A surface that mixes arginine, lysine and aspartate with exposed backbone and a few hydrophobic side chains poses a chemical problem: a binder must cover the nonpolar parts while replacing the water it strips from the polar ones. Here that surface belongs to the sporulation and cell division repeat protein of Enterobacterales, and the binder is a nanobody.

Target: MEPPKPKVEAPPAPKPEPKPVVEEKAAPTGKAYVVQLGALKNADKVNEIVGKLRGAGYRVYTSPSTPVQGKITRILVGPDASKDKLKGSLGELKQLSGLSGVVMGYTPN

Starting nanobody: EVQLQESGGGLVQAGGSLRLSCAASGRTAGIKYMGWFRQAPGKEREFVAEINVNDGTPYYADSVKGRFTISRDNAKNTVYLQMNSLKPEDTAVYYCAAAEDNTPKYDYWGQGTQVTVSS

This is the structural model for those sequences.
Amino acid sequence: MEPPKPKVEAPPAPKPEPKPVVEEKAAPTGKAYVVQLGALKNADKVNEIVGKLRGAGYRVYTSPSTPVQGKITRILVGPDASKDKLKGSLGELKQLSGLSGVVMGYTPN
Amino acid sequence: EVQLQESGGGLVQAGGSLRLSCAASGRTAGIKYMGWFRQAPGKEREFVAEINVNDGTPYYADSVKGRFTISRDNAKNTVYLQMNSLKPEDTAVYYCAAAEDNTPKYDYWGQGTQVTVSS
């Protein structure tokens, strides 16, 4: 009996704009997770969603840190060492943002 | 668990400055982030600034970038918000908040301090 791989599917279709890779810091030894809520080109919509999430007390950031109309901005929540806490937040995150998030591994920079 | 106490609010003329303080007490060893939020009458609470209390890295809302500076004093478990070039739009109750390492939310909140900026 082989359990299926637990890895989630790739994020939705838009080509993600990667964060710059910096070698200045080693990755932490512990695991961390984030929720990626979406990757959007509409900067006003990103700002609206981020504002609602932050108003509810979530630690939210974007990649890149300043949304630009017409360019992909990823909305991220966390990080959290507890995958279960992030999964437990998905319902409220969807209610506030209209987006279904995906919990994924995160290496802090 | 963790208690947060704000101070330093008040009335100030536009263009003026105020410095807010937030002292943390209790089980503070697990706190990694402290920040400031504000809420004006009839509006949703909005993020102002946050600092990683372990390394001092700040992050600001665009609306305050360049005018506000968040800082820390680790010996006192206190963070500060220096607010310069204040505008009437900055009028709000300012709340201090704290988050433990690896948590998606700020779980600890102060009672708030009023900042009023008159023209």
């Amino acid at each position: 009996m082989e359990p299926p791989k637990p890895k989630v599917e790739a994020p939705p279709a838009p080509k993600p704009e990667p964060k710059p890779v910096v070698e200045e810091k080693a990755a932490p030894t512990g695991k961390a997770y984030v929720v990626q809520l979406g990757a959007l080109k509409n900067a006003d919509k990103v700002n609206e969603i981020v504002g609602k999430l932050r108003g509810a007390g979530y630690r939210v950031y974007t990649s890149p840190s300043t949304p630009v109309q017409g360019k992909i901005t990823r909305i991220l929540v966390g990080p959290d060492a507890s995958k279960d806490k992030l999964k437990g937040s998905l319902g409220e995150l969807k209610q506030l943002s209209g987006l279904s998030g995906v919990v994924m591994g995160y290496t802090p920079n | 668990e963790v208690q947060l106490q704000e101070s330093g609010g008040g009335l100030v003329q536009a263009g003026g400055s105020l410095r807010l303080s937030c002292a943390a007490s209790g089980r503070t060893a697990g706190i990694k982030y402290m920040g400031w939020f504000r809420q004006a009458p009839g509006k949703e609470r909005e993020f102002v600034a946050e600092i990683n209390v372990n390394d001092g890295t700040p992050y600001y809302a665009d609306s305050v970038k360049g005018r506000f500076t968040i800082s820390r004093d680790n010996a006192k478990n206190t963070v500060y918000l220096q607010m310069n070039s204040l505008k009437p739009e900055d009028t709000a109750v300012y709340y201090c908040a704290a988050a433990e390492d690896n948590t998606p939310k700020y779980d600890y909140w102060g009672q708030g301090t009023q900042v009023t900026v008159s023209s």

All structures and changes in binding come from computation, not experiment. Each nanobody mutant is made from, and compared with, the incumbent, the best design so far. Numbering is sequential along each chain rather than by an antibody scheme.

## Mutant 1

What does Asn102→Leu do in CDR3?

Result: Predicted binding is reduced. Asn102 lies against target Asp80 and Ala81, with a backbone hydrogen bond to the latter. The mutant cannot be placed reliably, so the cause is unclear.

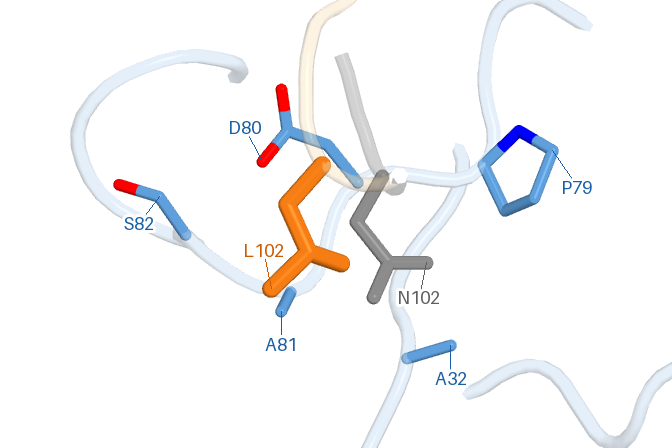
Asn102→Leu overlaid on the earlier pose near target Asp80 and Ala81, with the old side chain gray, the new one orange and target residues blue. The close-ups each come from a single predicted structure, whose polar contacts are dashed; a bond that most other predictions lack is treated as absent in the text.

## Mutant 2

How does Tyr33→Gly in CDR1 fare?

Result: It is predicted to be deleterious. Tyr33 rests against target Arg59 and hydrogen-bonds to it. No dependable pose emerges, but losing the ring and hydroxyl plausibly leaves that arginine less supported.

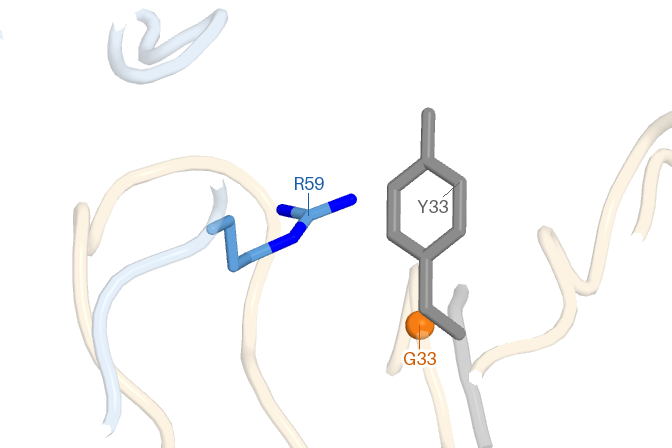
Tyr33→Gly beside target Arg59.

## Mutant 3

What follows from Pro104→Val in CDR3?

Result: Predicted binding is essentially unchanged. Although the pose shifts, valine keeps proline's backbone bond to target Arg59 and its contacts with Asp80 and Leu86, suggesting a comparable fit. Added contact with target Tyr58 and a backbone bond to Asp80 bring no net benefit.

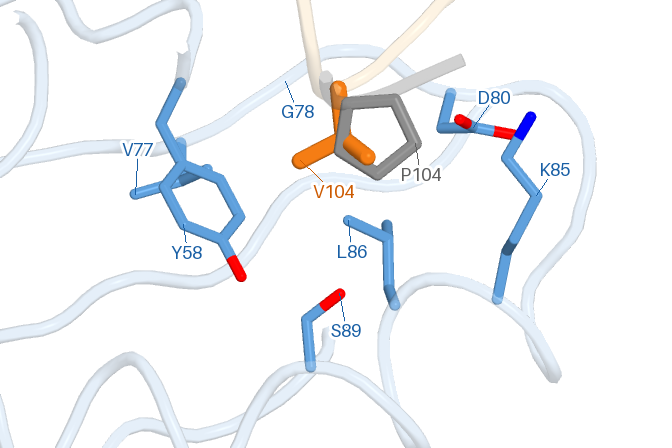
Pro104→Val among target Tyr58, Asp80 and Leu86.

## Mutant 4

What happens when Glu50→Trp in CDR2 accompanies Pro104→Tyr?

Result: The modelled interaction gets weaker. Glu50 only grazes target Arg59, whereas Pro104 sits against target Asp80 and Leu86. Two large rings may crowd the interface, but the pose is uncertain and neither can be singled out.

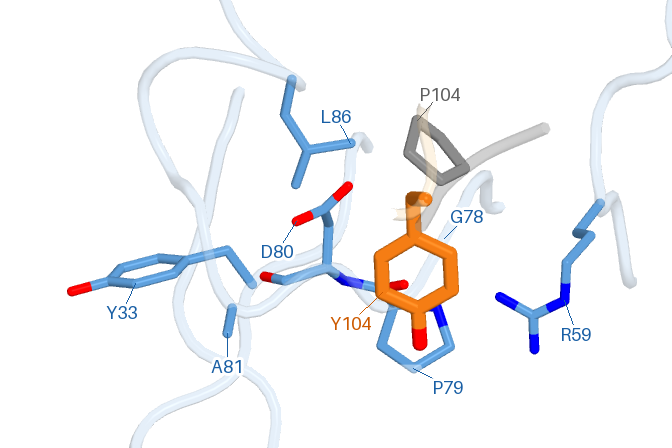
Pro104→Tyr overlaid on the earlier pose near target Arg59, Asp80 and Leu86.

## Mutant 5

How does Pro104→Leu compare with the incumbent?

Result: It is predicted to be neutral. Leucine might replace proline's nonpolar contact with target Leu86, though no trustworthy pose confirms this.

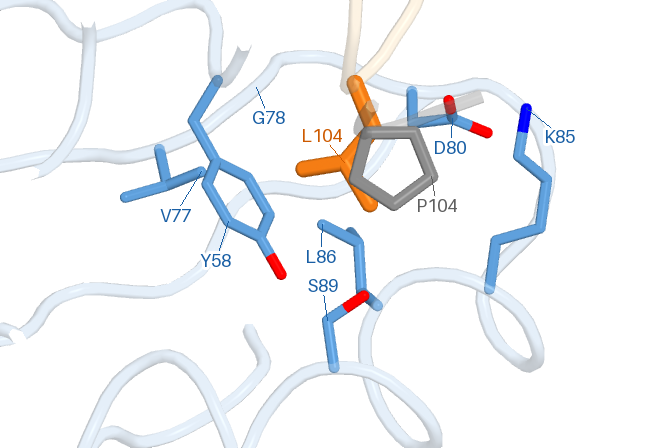
Pro104→Leu among target Tyr58, Val77 and Leu86.

## Mutant 6

What do Tyr59→Phe in CDR2 and Thr103→Ile in CDR3 do together?

Result: The mutant is less likely to bind, by the model, and the start remains the incumbent. Nanobody Tyr59 touches and hydrogen-bonds to target Arg54, while the Thr103 backbone bonds to target Arg59. Both mutations remove a hydroxyl, and with the new geometry unresolved, either could be responsible.

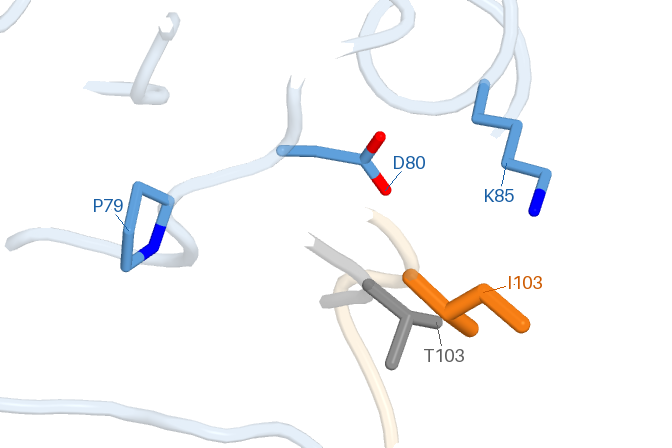
Thr103→Ile overlaid on the earlier pose near target Pro79, Asp80 and Lys85.

## Mutant 7

What is the effect of Thr103→Ser?

Result: A large predicted gain makes this the incumbent. Serine keeps the backbone bond to target Arg59, but the pose shifts. Asn102 gains a backbone bond to target Ser82, Pro104 trades target Asp80 for Ala81 and Lys85, and Tyr33 loses its hydrogen bond to target Arg59. Removing threonine's methyl group may let the loop settle more favorably.

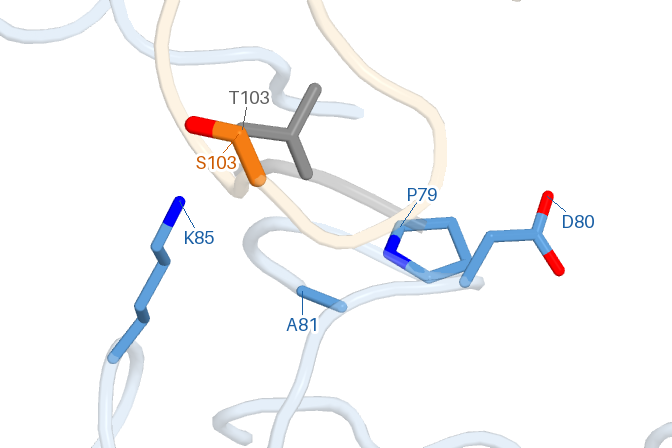
Thr103→Ser near target Asp80, Ala81 and Lys85.

## Mutant 8

With Ser103 in place, what does Asn102→Leu do?

Result: Predicted binding is sharply reduced. Here Asn102 hydrogen-bonds to target Lys85 and pairs backbones with Ser82. Leucine has no polar side chain, which may matter in this arrangement, although its own placement is uncertain.

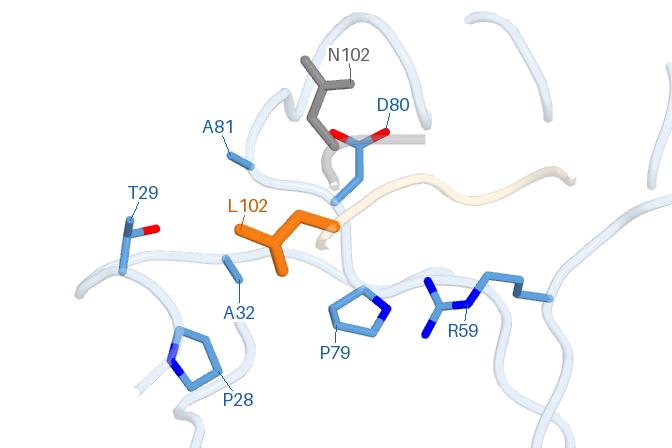
Asn102→Leu near target Pro79, Asp80 and Ala81.

## Mutant 9

How does Lys105→Arg in CDR3 fare?

Result: It is predicted to be strongly deleterious. Arginine retains lysine's salt bridge to target Glu92 and contact with Tyr58, exchanging contact with Gly57 for a bond to the Ala56 backbone. The cost may lie elsewhere: as the pose moves, Asn102 loses its bond to target Ser82, and Pro104 leaves target Ala81.

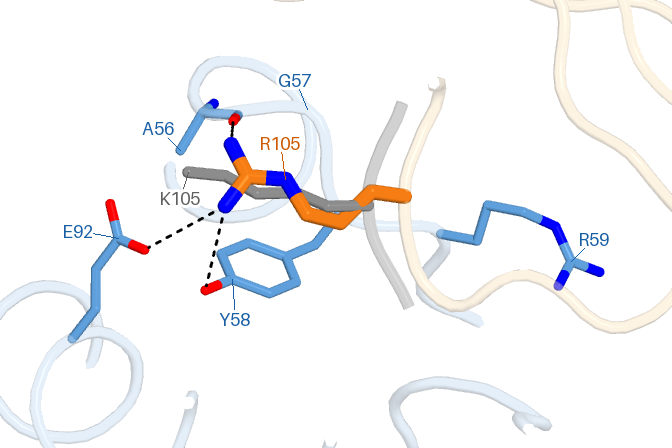
Lys105→Arg near target Ala56, Tyr58 and Glu92.

## Mutant 10

What does Ala99→Leu do in CDR3?

Result: The modelled interaction gets stronger, and Leu99 joins Ser103 in the incumbent. Alanine scarcely reaches target Arg59, whereas leucine lies against it, and nanobody Glu50 now forms a salt bridge with it. Ser103 and Tyr106 release that arginine, with Tyr106 settling against target Gly57. Nonpolar cover plus a countercharge probably suits arginine's hydrocarbon stem and charged tip.

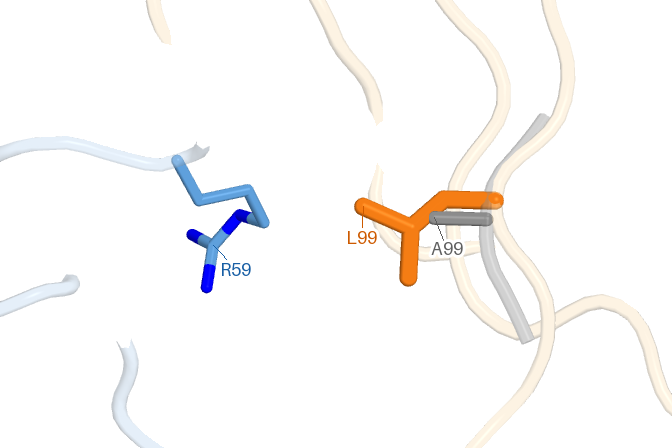
Ala99→Leu beside target Arg59.

## Mutant 11

What follows from Leu99→Phe?

Result: There is a large predicted loss. Leucine fits against target Arg59, while phenylalanine yields no credible pose. Alanine may be too short for this space, and a rigid ring too bulky.

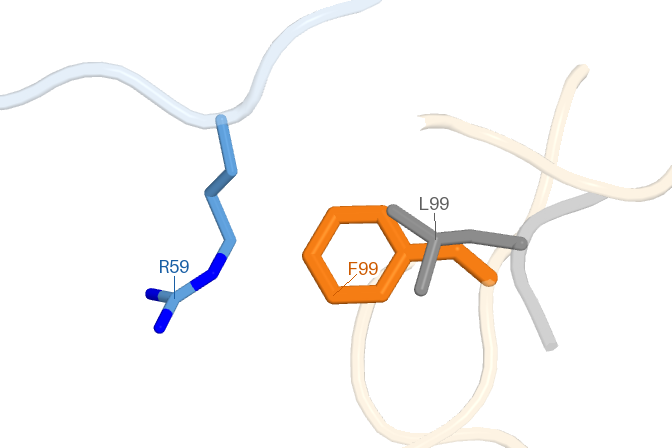
Leu99→Phe beside target Arg59.

## Mutant 12

With Leu99 present, what does Lys105→Arg do?

Result: Predicted binding is about the same, so lysine stays. Both side chains touch target Tyr58 and pair with Glu92, and arginine adds a hydrogen bond to that tyrosine. The contrast with mutant 9 suggests that the swap's effect depends on how the surrounding loop sits.

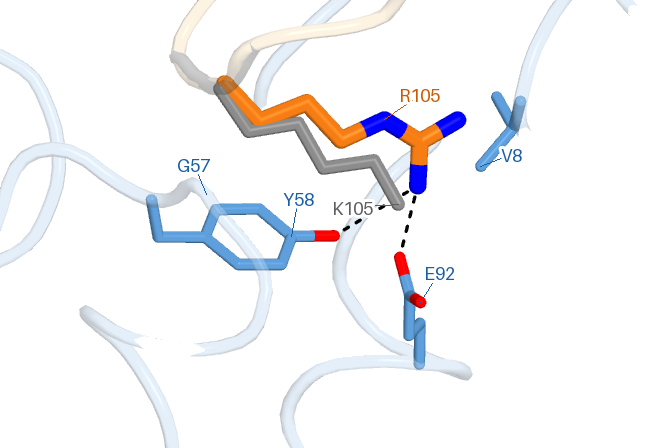
Lys105→Arg near target Tyr58 and Glu92, with the earlier binder overlaid on the new pose.

## Mutant 13

How does Pro104→Leu fare alongside Leu99 and Ser103?

Result: The mutant is much less likely to bind, by the model. Proline now nestles among target Tyr58, Ala81, Lys85 and Leu86. Leucine again gives no reliable structure. Since it is neutral in the starting design, the repositioned loop may accommodate its shape less well.

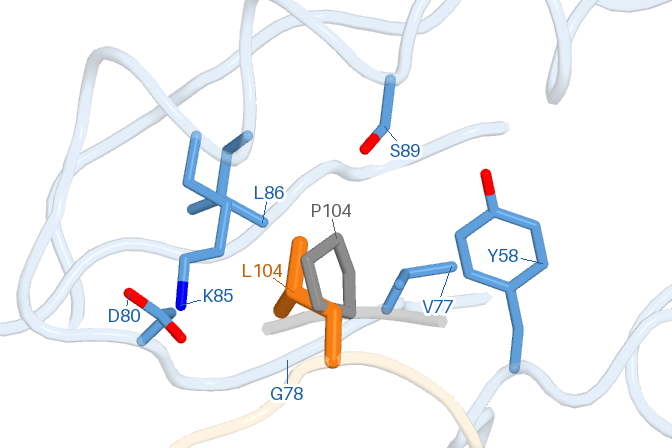
Pro104→Leu among target Tyr58, Lys85 and Leu86.

## Mutant 14

What happens when Asn102→Leu is combined with Pro104→Ser?

Result: The pair is predicted to be beneficial, and both enter the incumbent. Leu102 replaces asparagine's backbone bonds to target Asp80 and Ser82 with one to Ala81, against which it also rests. Ser104 gives up proline's packing contacts but keeps the backbone bond to target Arg59, and it touches and hydrogen-bonds to Asp80.

In the shifted pose, nanobody Arg45 gains a bond to the target Ala56 backbone, while nanobody Lys32 loses a salt bridge to target Asp80. Serine may free the loop to accommodate a leucine that fares poorly alone, but neither mutation is tested separately in this background.

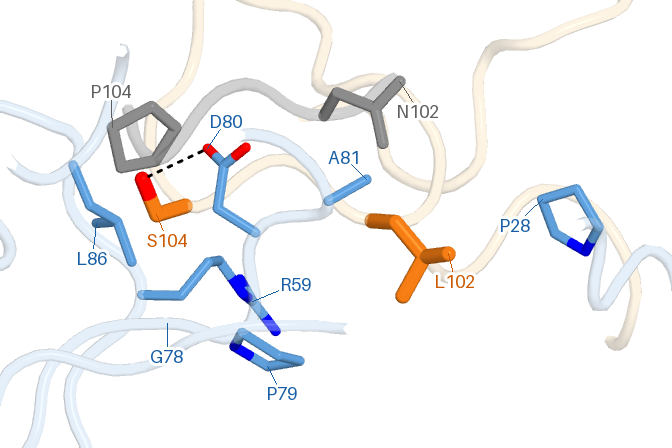
Asn102→Leu and Pro104→Ser near target Arg59, Asp80 and Ala81.

## Mutant 15

What is the effect of Ser104→His?

Result: Predicted binding is improved, and histidine is carried forward. It preserves serine's bonds to target Arg59 and Asp80, adds one to Ser89, and reaches Tyr58, Val77, Lys85 and Leu86. A ring with two nitrogens seems suited to filling this partly nonpolar pocket while satisfying its polar groups. That apparently outweighs Lys105 losing contact with target Gly57 and its salt bridge to Glu92.

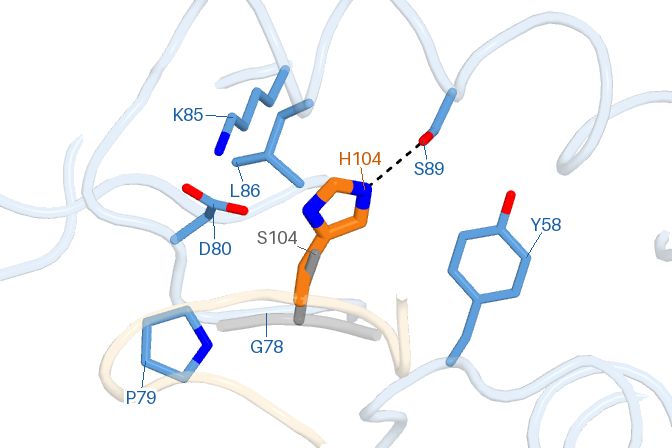
Ser104→His among target Tyr58, Asp80, Leu86 and Ser89.

## Mutant 16

What do Asp101→Thr and Tyr106→Asp do together in CDR3?

Result: The modelled interaction gets far weaker, with no well-defined pose. Asp101 has no steady target partner, whereas Tyr106 covers target Gly57 and bonds to its backbone. Exchanging that ring for a charge is the likelier cause, though the effects cannot be separated.

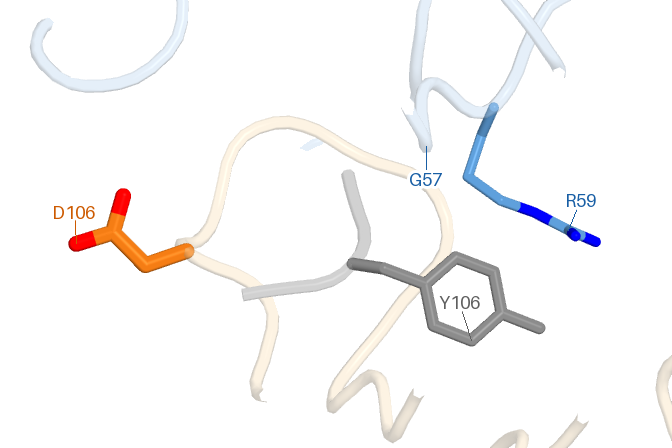
Tyr106→Asp overlaid on the earlier pose near target Gly57 and Arg59.

## Mutant 17

How does Lys32→Arg in CDR1 compare?

Result: It is predicted to be neutral, and the incumbent stands. The pose moves, but neither side chain holds a lasting target contact, which probably explains the indifference.

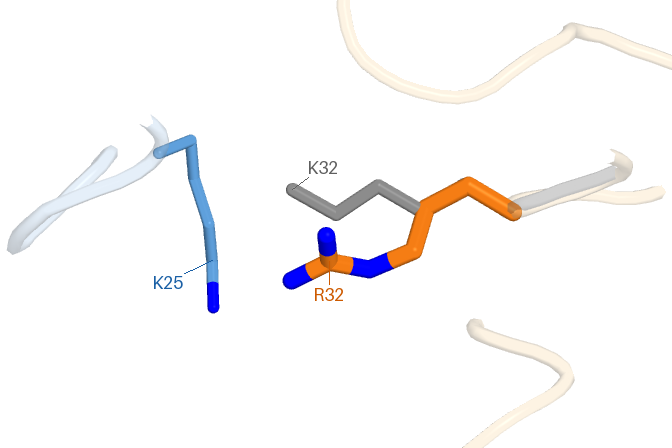
Lys32→Arg near target Lys25, with the earlier binder overlaid on the new pose.

## What the target wants

The best design is mutant 15, which differs from the start by Ala99→Leu, Asn102→Leu, Thr103→Ser and Pro104→His. Its predicted binding is greatly improved over the start, and its interface is modelled with confidence.

Final nanobody: EVQLQESGGGLVQAGGSLRLSCAASGRTAGIKYMGWFRQAPGKEREFVAEINVNDGTPYYADSVKGRFTISRDNAKNTVYLQMNSLKPEDTAVYYCAALEDLSHKYDYWGQGTQVTVSS

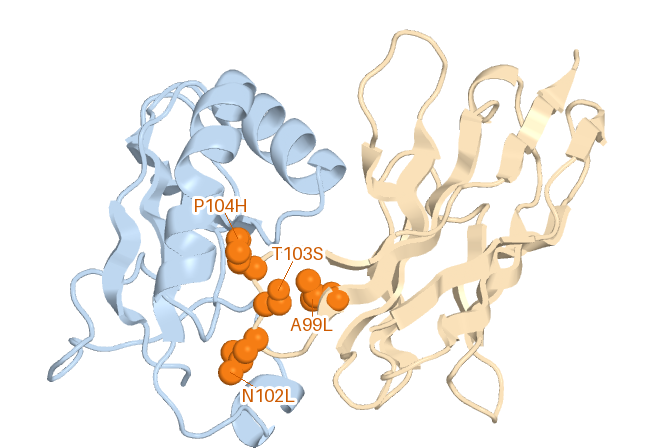
The final complex, with the target pale blue, the binder pale orange and side chains that differ from the start as orange spheres.

The predictions favor a CDR3 whose backbone at positions 102, 104 and 106 pairs with target Ala81, Arg59 and Gly57, respectively. They favor a small serine at 103, and medium-sized Leu99 with acidic Glu50 around target Arg59. Position 104 does best with histidine, a polar ring bridging target Asp80 and Ser89, while aromatic Tyr106 covers target Gly57.

The framework completes the modelled interface, although its residues are untested. Aromatic Phe37, Phe47 and Trp109 cover the target stretch from Arg54 to Gly57, nanobody Arg45 bonds to that stretch's backbone, and Glu44 touches target Lys52.

The predictions disfavor phenylalanine at 99 and, in the starting design, glycine at 33. The nanobody pairs Trp50 with Tyr104, Phe59 with Ile103, and Thr101 with Asp106 are also predicted losses. Leu104 and Arg105 are neutral at best, and Leu102 is favored only in designs that also carry Leu99 and replace Pro104, so each choice needs judging within its own loop.